Client: The target is a head-tail connector protein from Alphaproteobacteria: MAIATFHQLSDQLSLTTDVLAYDGNLLQDKLDAAQAYIERMLGFRIEEEFGGEDQDPIPPDLVEAVLQLAAWWYEQRETALTGTIVAEVPFGVQEIITAYREFTF

The starting design is a 93-residue minibinder: HEIEVPISESSIRAIRRRFVLRRGPRSLKEGPPEFSPDSPEGRRRFRLLLAVGRAVRRGDVEVTYDERENAIVIRRKDGTIYRLREVRDGDDQ

Backbone model:
């Protein structure tokens, strides 16, 4: 299950209602891809570790990381149409991933 | 082989309470100040506790407390030992 909603992503991107009607499936695809990428970099699935009845809540910084990456990839789609080159994960996302990988036991 | 991981005194207390004394958390908001997400140190302690919790849940580590050195000791089944303690510049004493 995605830890962030496309409504949150829409708010992050400041999208209007009519843009949501056109791009809703694309936004969800970017969220799913962003979460999968982050989980691969973390080495664990977020919902397996958080959010359950006997588990701590899903950390807000991981939610923010997913939103930032999804927003970045959504914006990169628009930028790619203009020929702009973008290759790297946003610095804020990298910082969060690095912080969560600091401790492995 | 043994790996040292420098952590704060408050983190040592938090890990000892949660995983050695088995007095599990009531809520992250209700925990000691070292669980606060409002500071960089608090966020680091939070992530540290989550990492230890993941390891304990896997069932492949043992967490103990070394009172002489004031250190948390995490032993993996493969023989790896993590020693989590506060590091001091002049503590090569």
């Amino acid at each position: 299950m995605a830890i962030a909603t496309f409504h949150q992503l829409s708010d992050q991107l400041s999208l209007t209602t009519d843009v949501l009607a056109y791009d809703g499936n694309l936004l969800q695809d970017k969220l799913d891809a962003a979460q999968a990428y982050i989980e691969r970099m973390l080495g664990f699935r977020i919902e397996e570790e958080f959010g359950g009845e006997d588990q701590d809540p899903i950390p807000p910084d991981l939610v923010e990381a997913v939103l930032q990456l999804a927003a970045w990839w959504y914006e990169q789609r628009e930028t790619a149409l203009t020929g702009t080159i973008v290759a790297e994960v946003p610095f804020g996302v990298q910082e969060i991933i690095t912080a969560y990988r600091e401790f492995t036991f | 082989h043994e790996i040292e991981v420098p952590i704060s005194e408050s983190s040592i207390r938090a890990i000892r309470r949660r995983f050695v004394l088995r007095r599990g958390p009531r809520s992250l908001k209700e925990g000691p100040p070292e669980f606060s997400p409002d500071s960089p140190e608090g966020r680091r302690r939070f992530r540290l506790l989550l990492a230890v919790g993941r390891a304990v849940r896997r069932g492949d580590v043992e967490v103990t407390y070394d009172e002489r050195e004031n250190a948390i000791v995490i032993r993996r089944k493969d023989g790896t030992i993590y020693r989590l303690r506060e590091v001091r510049d002049g503590d090569d004493q």

How does it sit on the target?

Consultant: Every structure and binding outcome here is a computed prediction, not a measurement. The binder mainly uses its second helix. Its Leu48, Ala51, Val52 and Ala55, helped by nearby strands, gather around the target's terminal Phe105, with Phe103 alongside. Binder Arg18 and Arg44 form salt bridges with target Asp56 and Glu102, respectively.

Client: Binder Ala51, in helix 2, lies against target Phe103 and Phe105. After p.Ala51Glu, how well does the design bind?

Consultant: Probably less well than before, and the prediction gives no reliable pose. A larger, charged side chain likely fits poorly against these nonpolar rings.

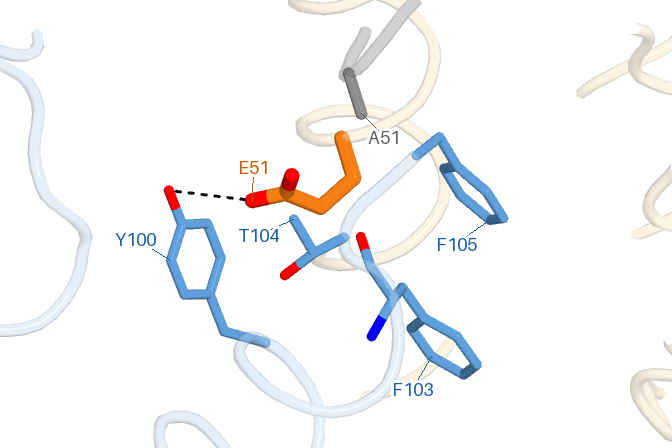
The p.Ala51Glu change, with the old side chain gray, the new one orange, and target Tyr100, Phe103, Thr104 and Phe105 blue. Throughout, dashed lines are the polar contacts of just the one model drawn; the text follows the consensus of the predictions, so the two can differ.

Client: On the same helix, Arg54 touches target Phe44 and Glu49. Does p.Arg54Tyr bind more tightly than the baseline, the best design so far?

Consultant: No, it is predicted to bind less tightly. Its placement is uncertain, but a rigid, neutral ring may be a poor substitute for a flexible cation beside glutamate.

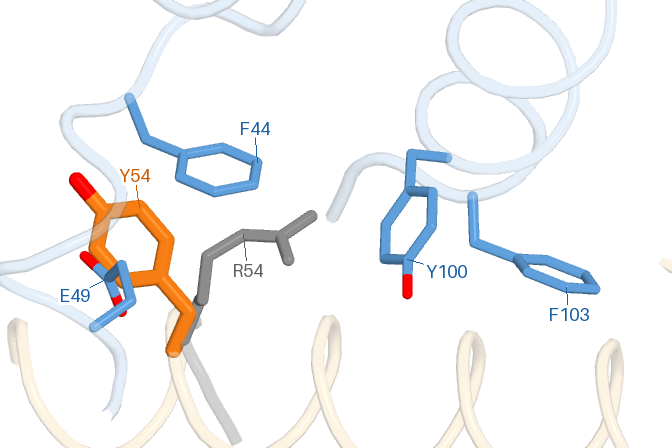
The p.Arg54Tyr variant laid onto the earlier pose, near target Phe44 and Glu49.

Client: Binder Arg76, in strand 3, rests on target Phe105 and hydrogen-bonds to its backbone. Is binding diminished by p.Arg76Ile?

Consultant: Yes, predicted binding is diminished, with no clear docking arrangement. Isoleucine's side chain cannot donate that hydrogen bond, which may explain the loss.

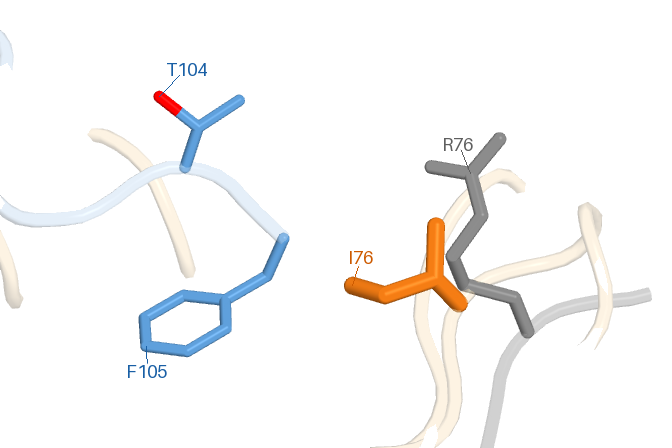
The p.Arg76Ile variant laid onto the earlier pose, beside target Thr104 and Phe105.

Client: Back at binder Ala51, against target Phe103 and Phe105, how does p.Ala51Pro fare?

Consultant: It is expected to bind less well, and its pose is unresolved. Proline lacks the backbone NH a helix needs, so it may distort the main binding surface.

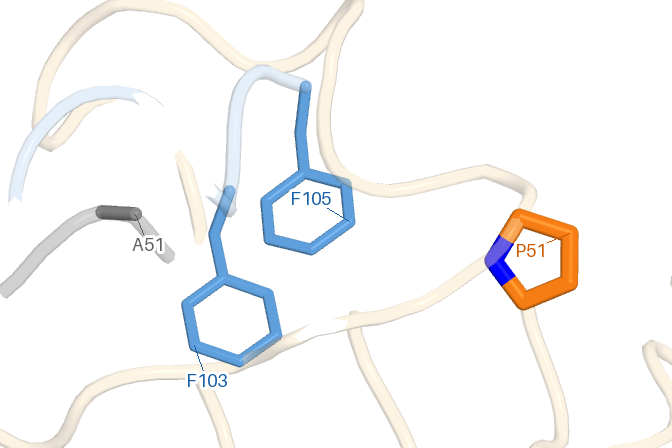
The p.Ala51Pro variant laid onto the earlier pose, with target Phe103 and Phe105.

Client: Binder Val52, also in helix 2, contacts target Phe105. Does p.Val52Phe tighten binding?

Consultant: No, modelled binding is weaker. No dependable pose emerges, though the added ring plausibly crowds the space that target Phe105 occupies.

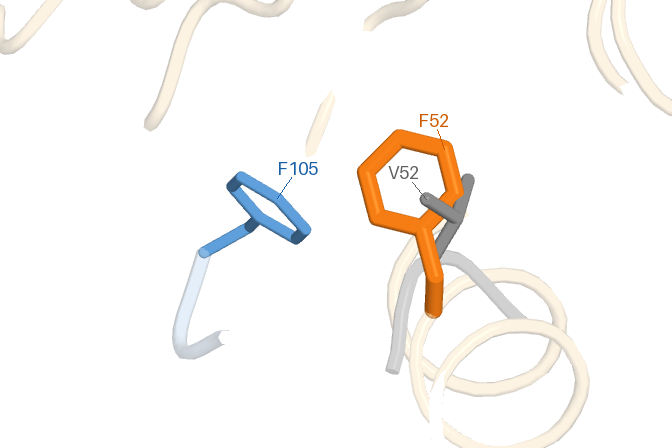
The p.Val52Phe variant laid onto the earlier pose, next to target Phe105.

Client: Is binding diminished when p.Ala51Lys replaces the binder's alanine facing target Phe103 and Phe105?

Consultant: Yes, the prediction is weaker and cannot place the binder reliably. Since glutamate and lysine both lose, bulk or burial of either charge is the likely problem, while proline may cost helix shape.

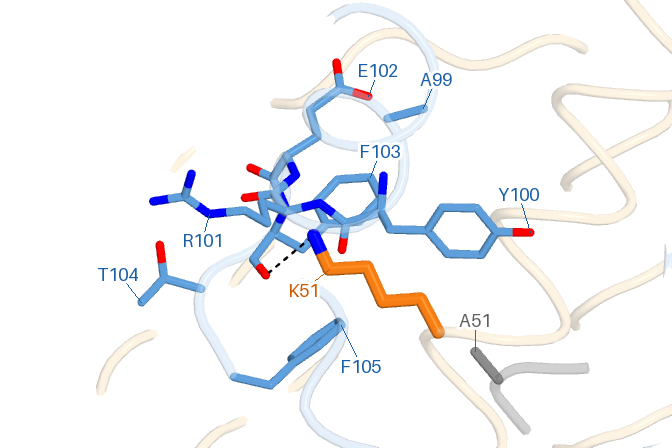
The p.Ala51Lys change beside the target stretch from Ala99 to Phe105.

Client: Binder Arg54 lies along target Phe44 and Glu49. How well does the design bind after p.Arg54Lys?

Consultant: Probably less well, with the computed pose again in doubt. Lysine keeps the charge and tyrosine offered a flat group, yet neither suffices. Arginine may suit the site by combining both.

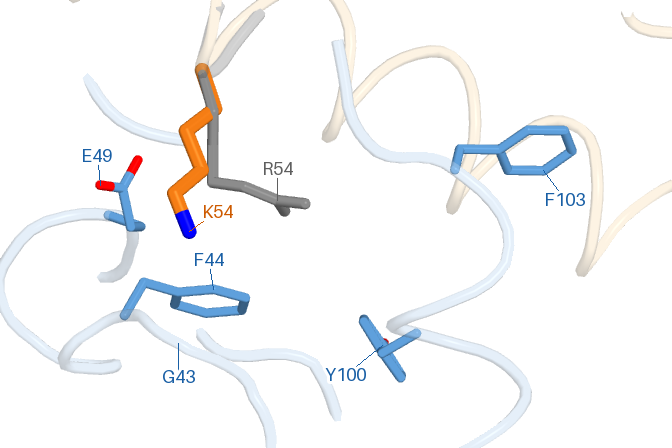
The p.Arg54Lys variant laid onto the earlier pose, near target Gly43, Phe44 and Glu49.

Client: Binder Val5, in strand 1, touches target Phe103. Does p.Val5Ile bind more tightly than the baseline?

Consultant: No, about as tightly in the prediction. Isoleucine also reaches target Phe105, but that contact apparently adds little. The starting design remains the baseline.

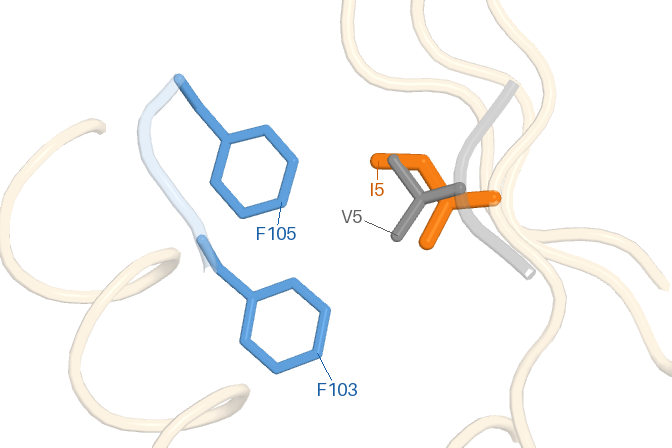
The p.Val5Ile change with target Phe103 and Phe105.

Client: Binder Tyr82, in strand 4, leans on target Phe105. Is binding diminished in the p.Tyr82Arg variant?

Consultant: No, predicted binding is enhanced, and this becomes the baseline. Arg82 still contacts target Phe105, while binder Arg76 stops packing there. Binder Phe46 also takes over from Leu50 against target Asp56. A positive charge may suit the target's nearby terminal carboxylate, although no such salt bridge appears.

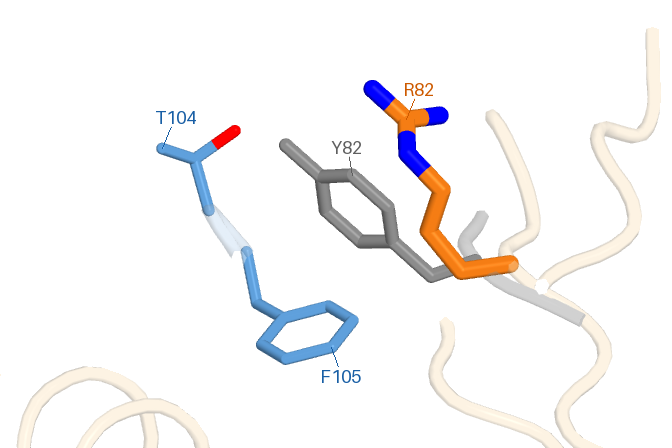
The p.Tyr82Arg change beside target Thr104 and Phe105.

Client: Binder Leu48, in helix 2, nestles against target Phe103 and Phe105. How is binding after p.Leu48Trp?

Consultant: It is predicted to be far weaker, without a trustworthy pose. Tryptophan is also hydrophobic, so its size and shape are the likely trouble.

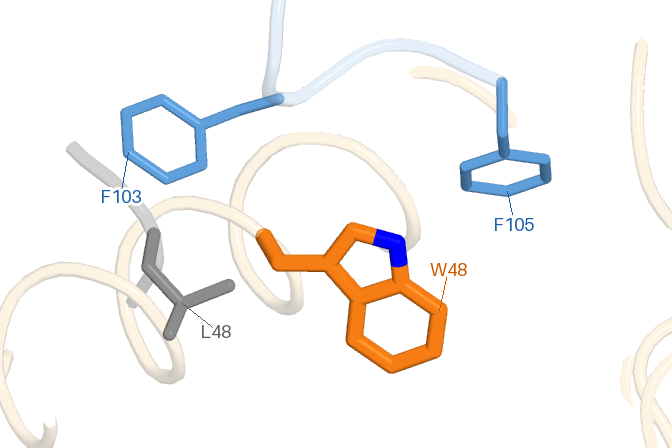
The p.Leu48Trp change with target Phe103 and Phe105.

Client: Gly31, in a binder loop, has no consistent target contact. Does p.Gly31Leu bind more tightly?

Consultant: Yes, more tightly as modelled, so it joins p.Tyr82Arg in the baseline. Leucine has no lasting contact either, and binder Val5 leaves target Phe103. The contacts do not explain this gain.

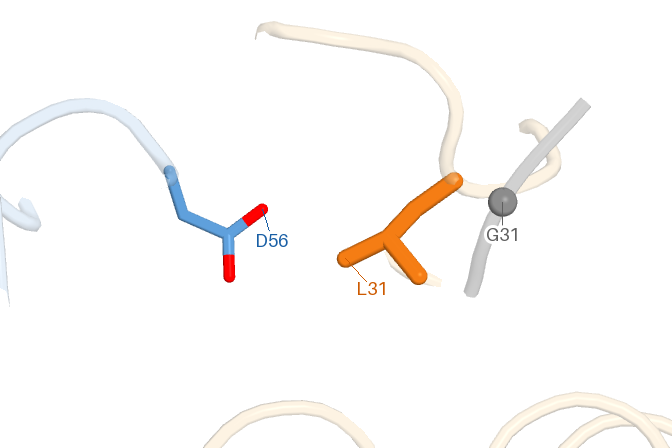
The p.Gly31Leu change, shown with target Asp56.

Client: Binder Leu50, in helix 2, now touches target Phe50. Does p.Leu50His diminish binding?

Consultant: No, predicted binding is greatly enhanced, and the change is kept. Histidine retains that contact, adds target Phe44 and Glu49, and hydrogen-bonds to Glu49. Binder Arg54 also gains a hydrogen bond to the backbone of target Gly43. A compact polar ring seems well matched to this mixed aromatic and acidic patch.

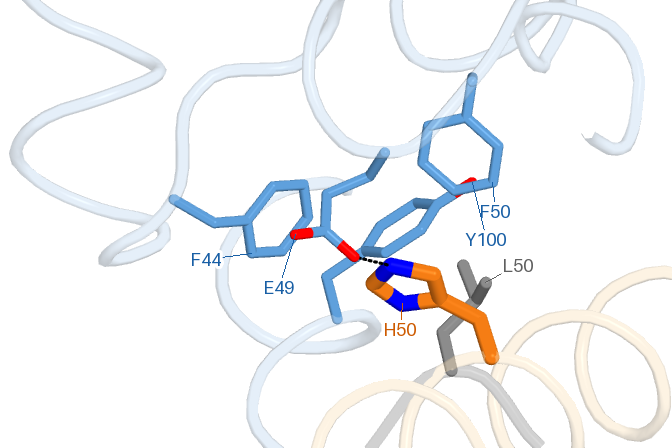
The p.Leu50His change among target Phe44, Glu49, Phe50 and Tyr100.

Client: In this baseline, the binder's loop residue Leu31 just grazes target Asp56. How well does p.Leu31Asn bind?

Consultant: About as well as before, by prediction, so leucine stays. Asparagine finds no stable partner. Binder His50 gains contact with target Asp56, and binder Arg58 with target Gly43, while binder Pro37 and Phe46 lose packing. These shifts may cancel out.

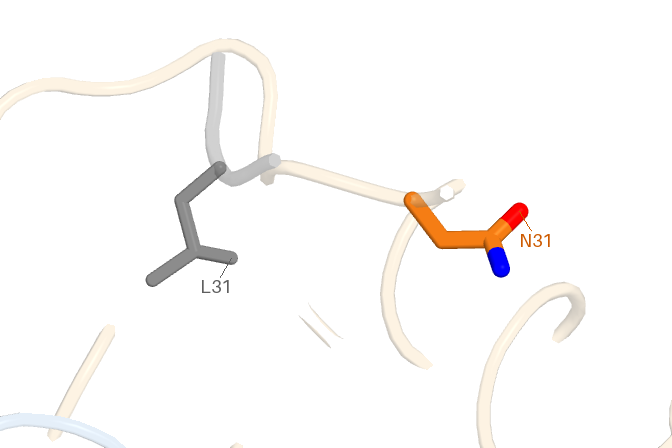
The p.Leu31Asn change, with the old binder laid onto the new pose and no target residue close enough to draw.

Client: Binder Arg44, in helix 2, contacts target Phe103 and forms a salt bridge with Glu102. Does p.Arg44Glu bind more tightly?

Consultant: No, it is expected to bind far less tightly. Glutamate still touches target Phe103 but puts a negative charge near Glu102, likely turning attraction into repulsion. Among other shifts, binder His50 leaves target Phe44 and gains Asp56, and binder Arg54 loses its bond to target Gly43.

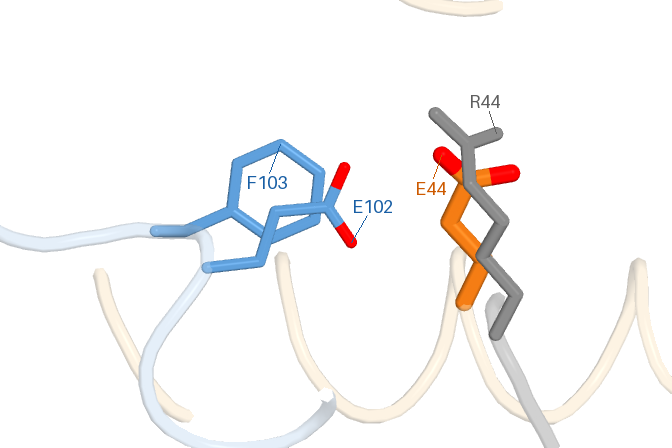
The p.Arg44Glu change beside target Glu102 and Phe103.

Client: Binder Arg47, one helical turn along, lies against target Ala99 and Tyr100 and hydrogen-bonds to the Ala99 backbone. Is binding diminished by p.Arg47Phe?

Consultant: Yes, predicted binding falls sharply, and no convincing pose remains. Phenylalanine cannot supply that hydrogen bond, which probably helps anchor the helix.

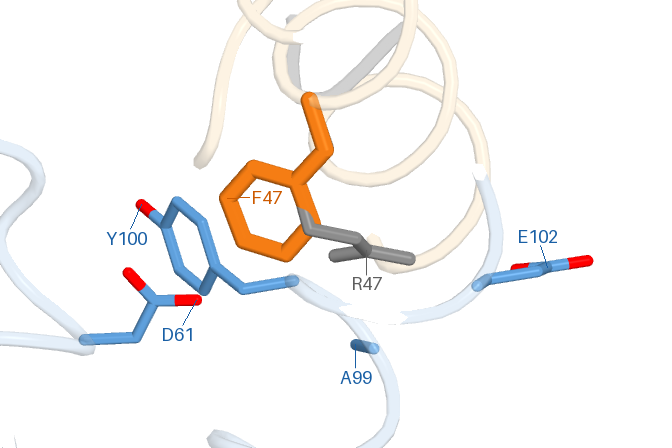
The p.Arg47Phe change near target Asp61, Ala99, Tyr100 and Glu102.

Client: Its helix neighbour Phe46 meets target Phe50, Asp56 and Pro59. How well does the design bind after p.Phe46Tyr?

Consultant: Computed binding is about the same, so the baseline stands. Tyrosine keeps those contacts and hydrogen-bonds to the backbone of target Pro57, while binder Ala51 loses touch with target Phe103. The new bond may merely offset that loss.

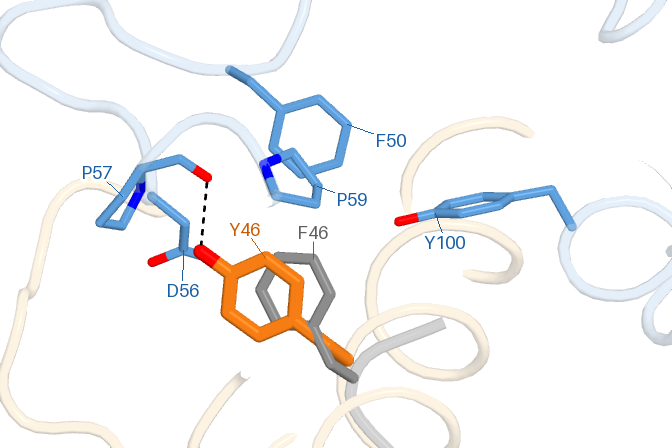
The p.Phe46Tyr change with target Phe50, Asp56, Pro57 and Pro59.

Client: Binder His50 sits among target Phe44, Glu49 and Phe50, hydrogen-bonded to the glutamate. Does p.His50Tyr bind more tightly?

Consultant: No, this step is predicted to weaken binding, so histidine stays. Tyrosine touches the same residues but lacks the hydrogen bond. Leucine lacked it too, suggesting that the bond contributes to histidine's advantage.

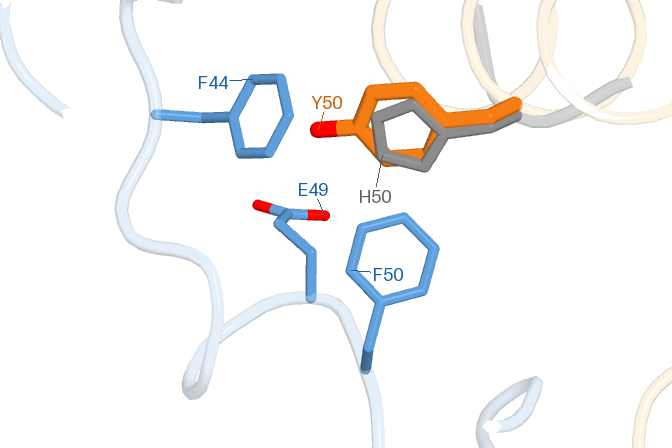
The p.His50Tyr change among target Phe44, Glu49 and Phe50.

Client: Which design is best overall?

Consultant: The one carrying p.Gly31Leu+p.Leu50His+p.Tyr82Arg. It is predicted to bind far better than the start, with a confidently modelled interface.

Its sequence is: HEIEVPISESSIRAIRRRFVLRRGPRSLKELPPEFSPDSPEGRRRFRLLHAVGRAVRRGDVEVTYDERENAIVIRRKDGTIRRLREVRDGDDQ

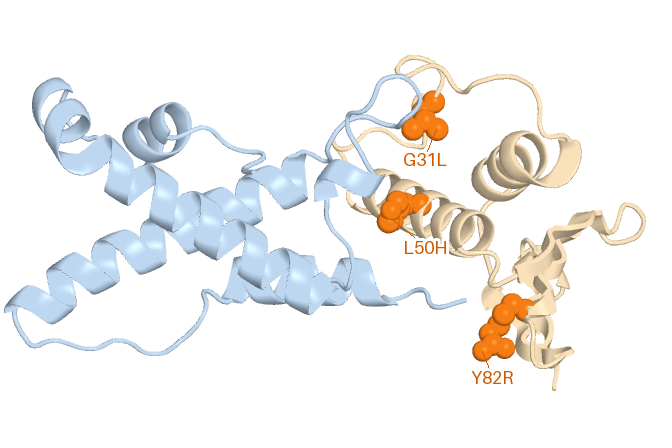
The whole final complex, with the target pale blue, the binder pale orange, and side chains that differ from the start as orange spheres.

Client: What does this target want from a binder?

Consultant: The predictions favor a helix with closely fitting nonpolar side chains around target Phe103 and Phe105: binder Leu48, Val52 and a small Ala51. They disfavor bulky rings at 48 and 52, and charge or proline at 51.

Around that core, they favor binder Arg44 opposite target Glu102, binder Arg47 at the backbone of target Ala99, and binder His50 and Arg54 beside target Phe44 and Glu49. Reversing the charge at 44 or removing these hydrogen bonds looks costly, and even lysine falls short at 54.

On the binder's strands, arginine is preferred to tyrosine at 82 and, at least in the starting design, to isoleucine at 76. Conservative changes at binder positions 5 and 46 are tolerated, but their added contacts bring no clear predicted gain. At loop position 31, leucine is favored over glycine and asparagine does about as well as leucine, so a hydrophobic side chain seems unnecessary there.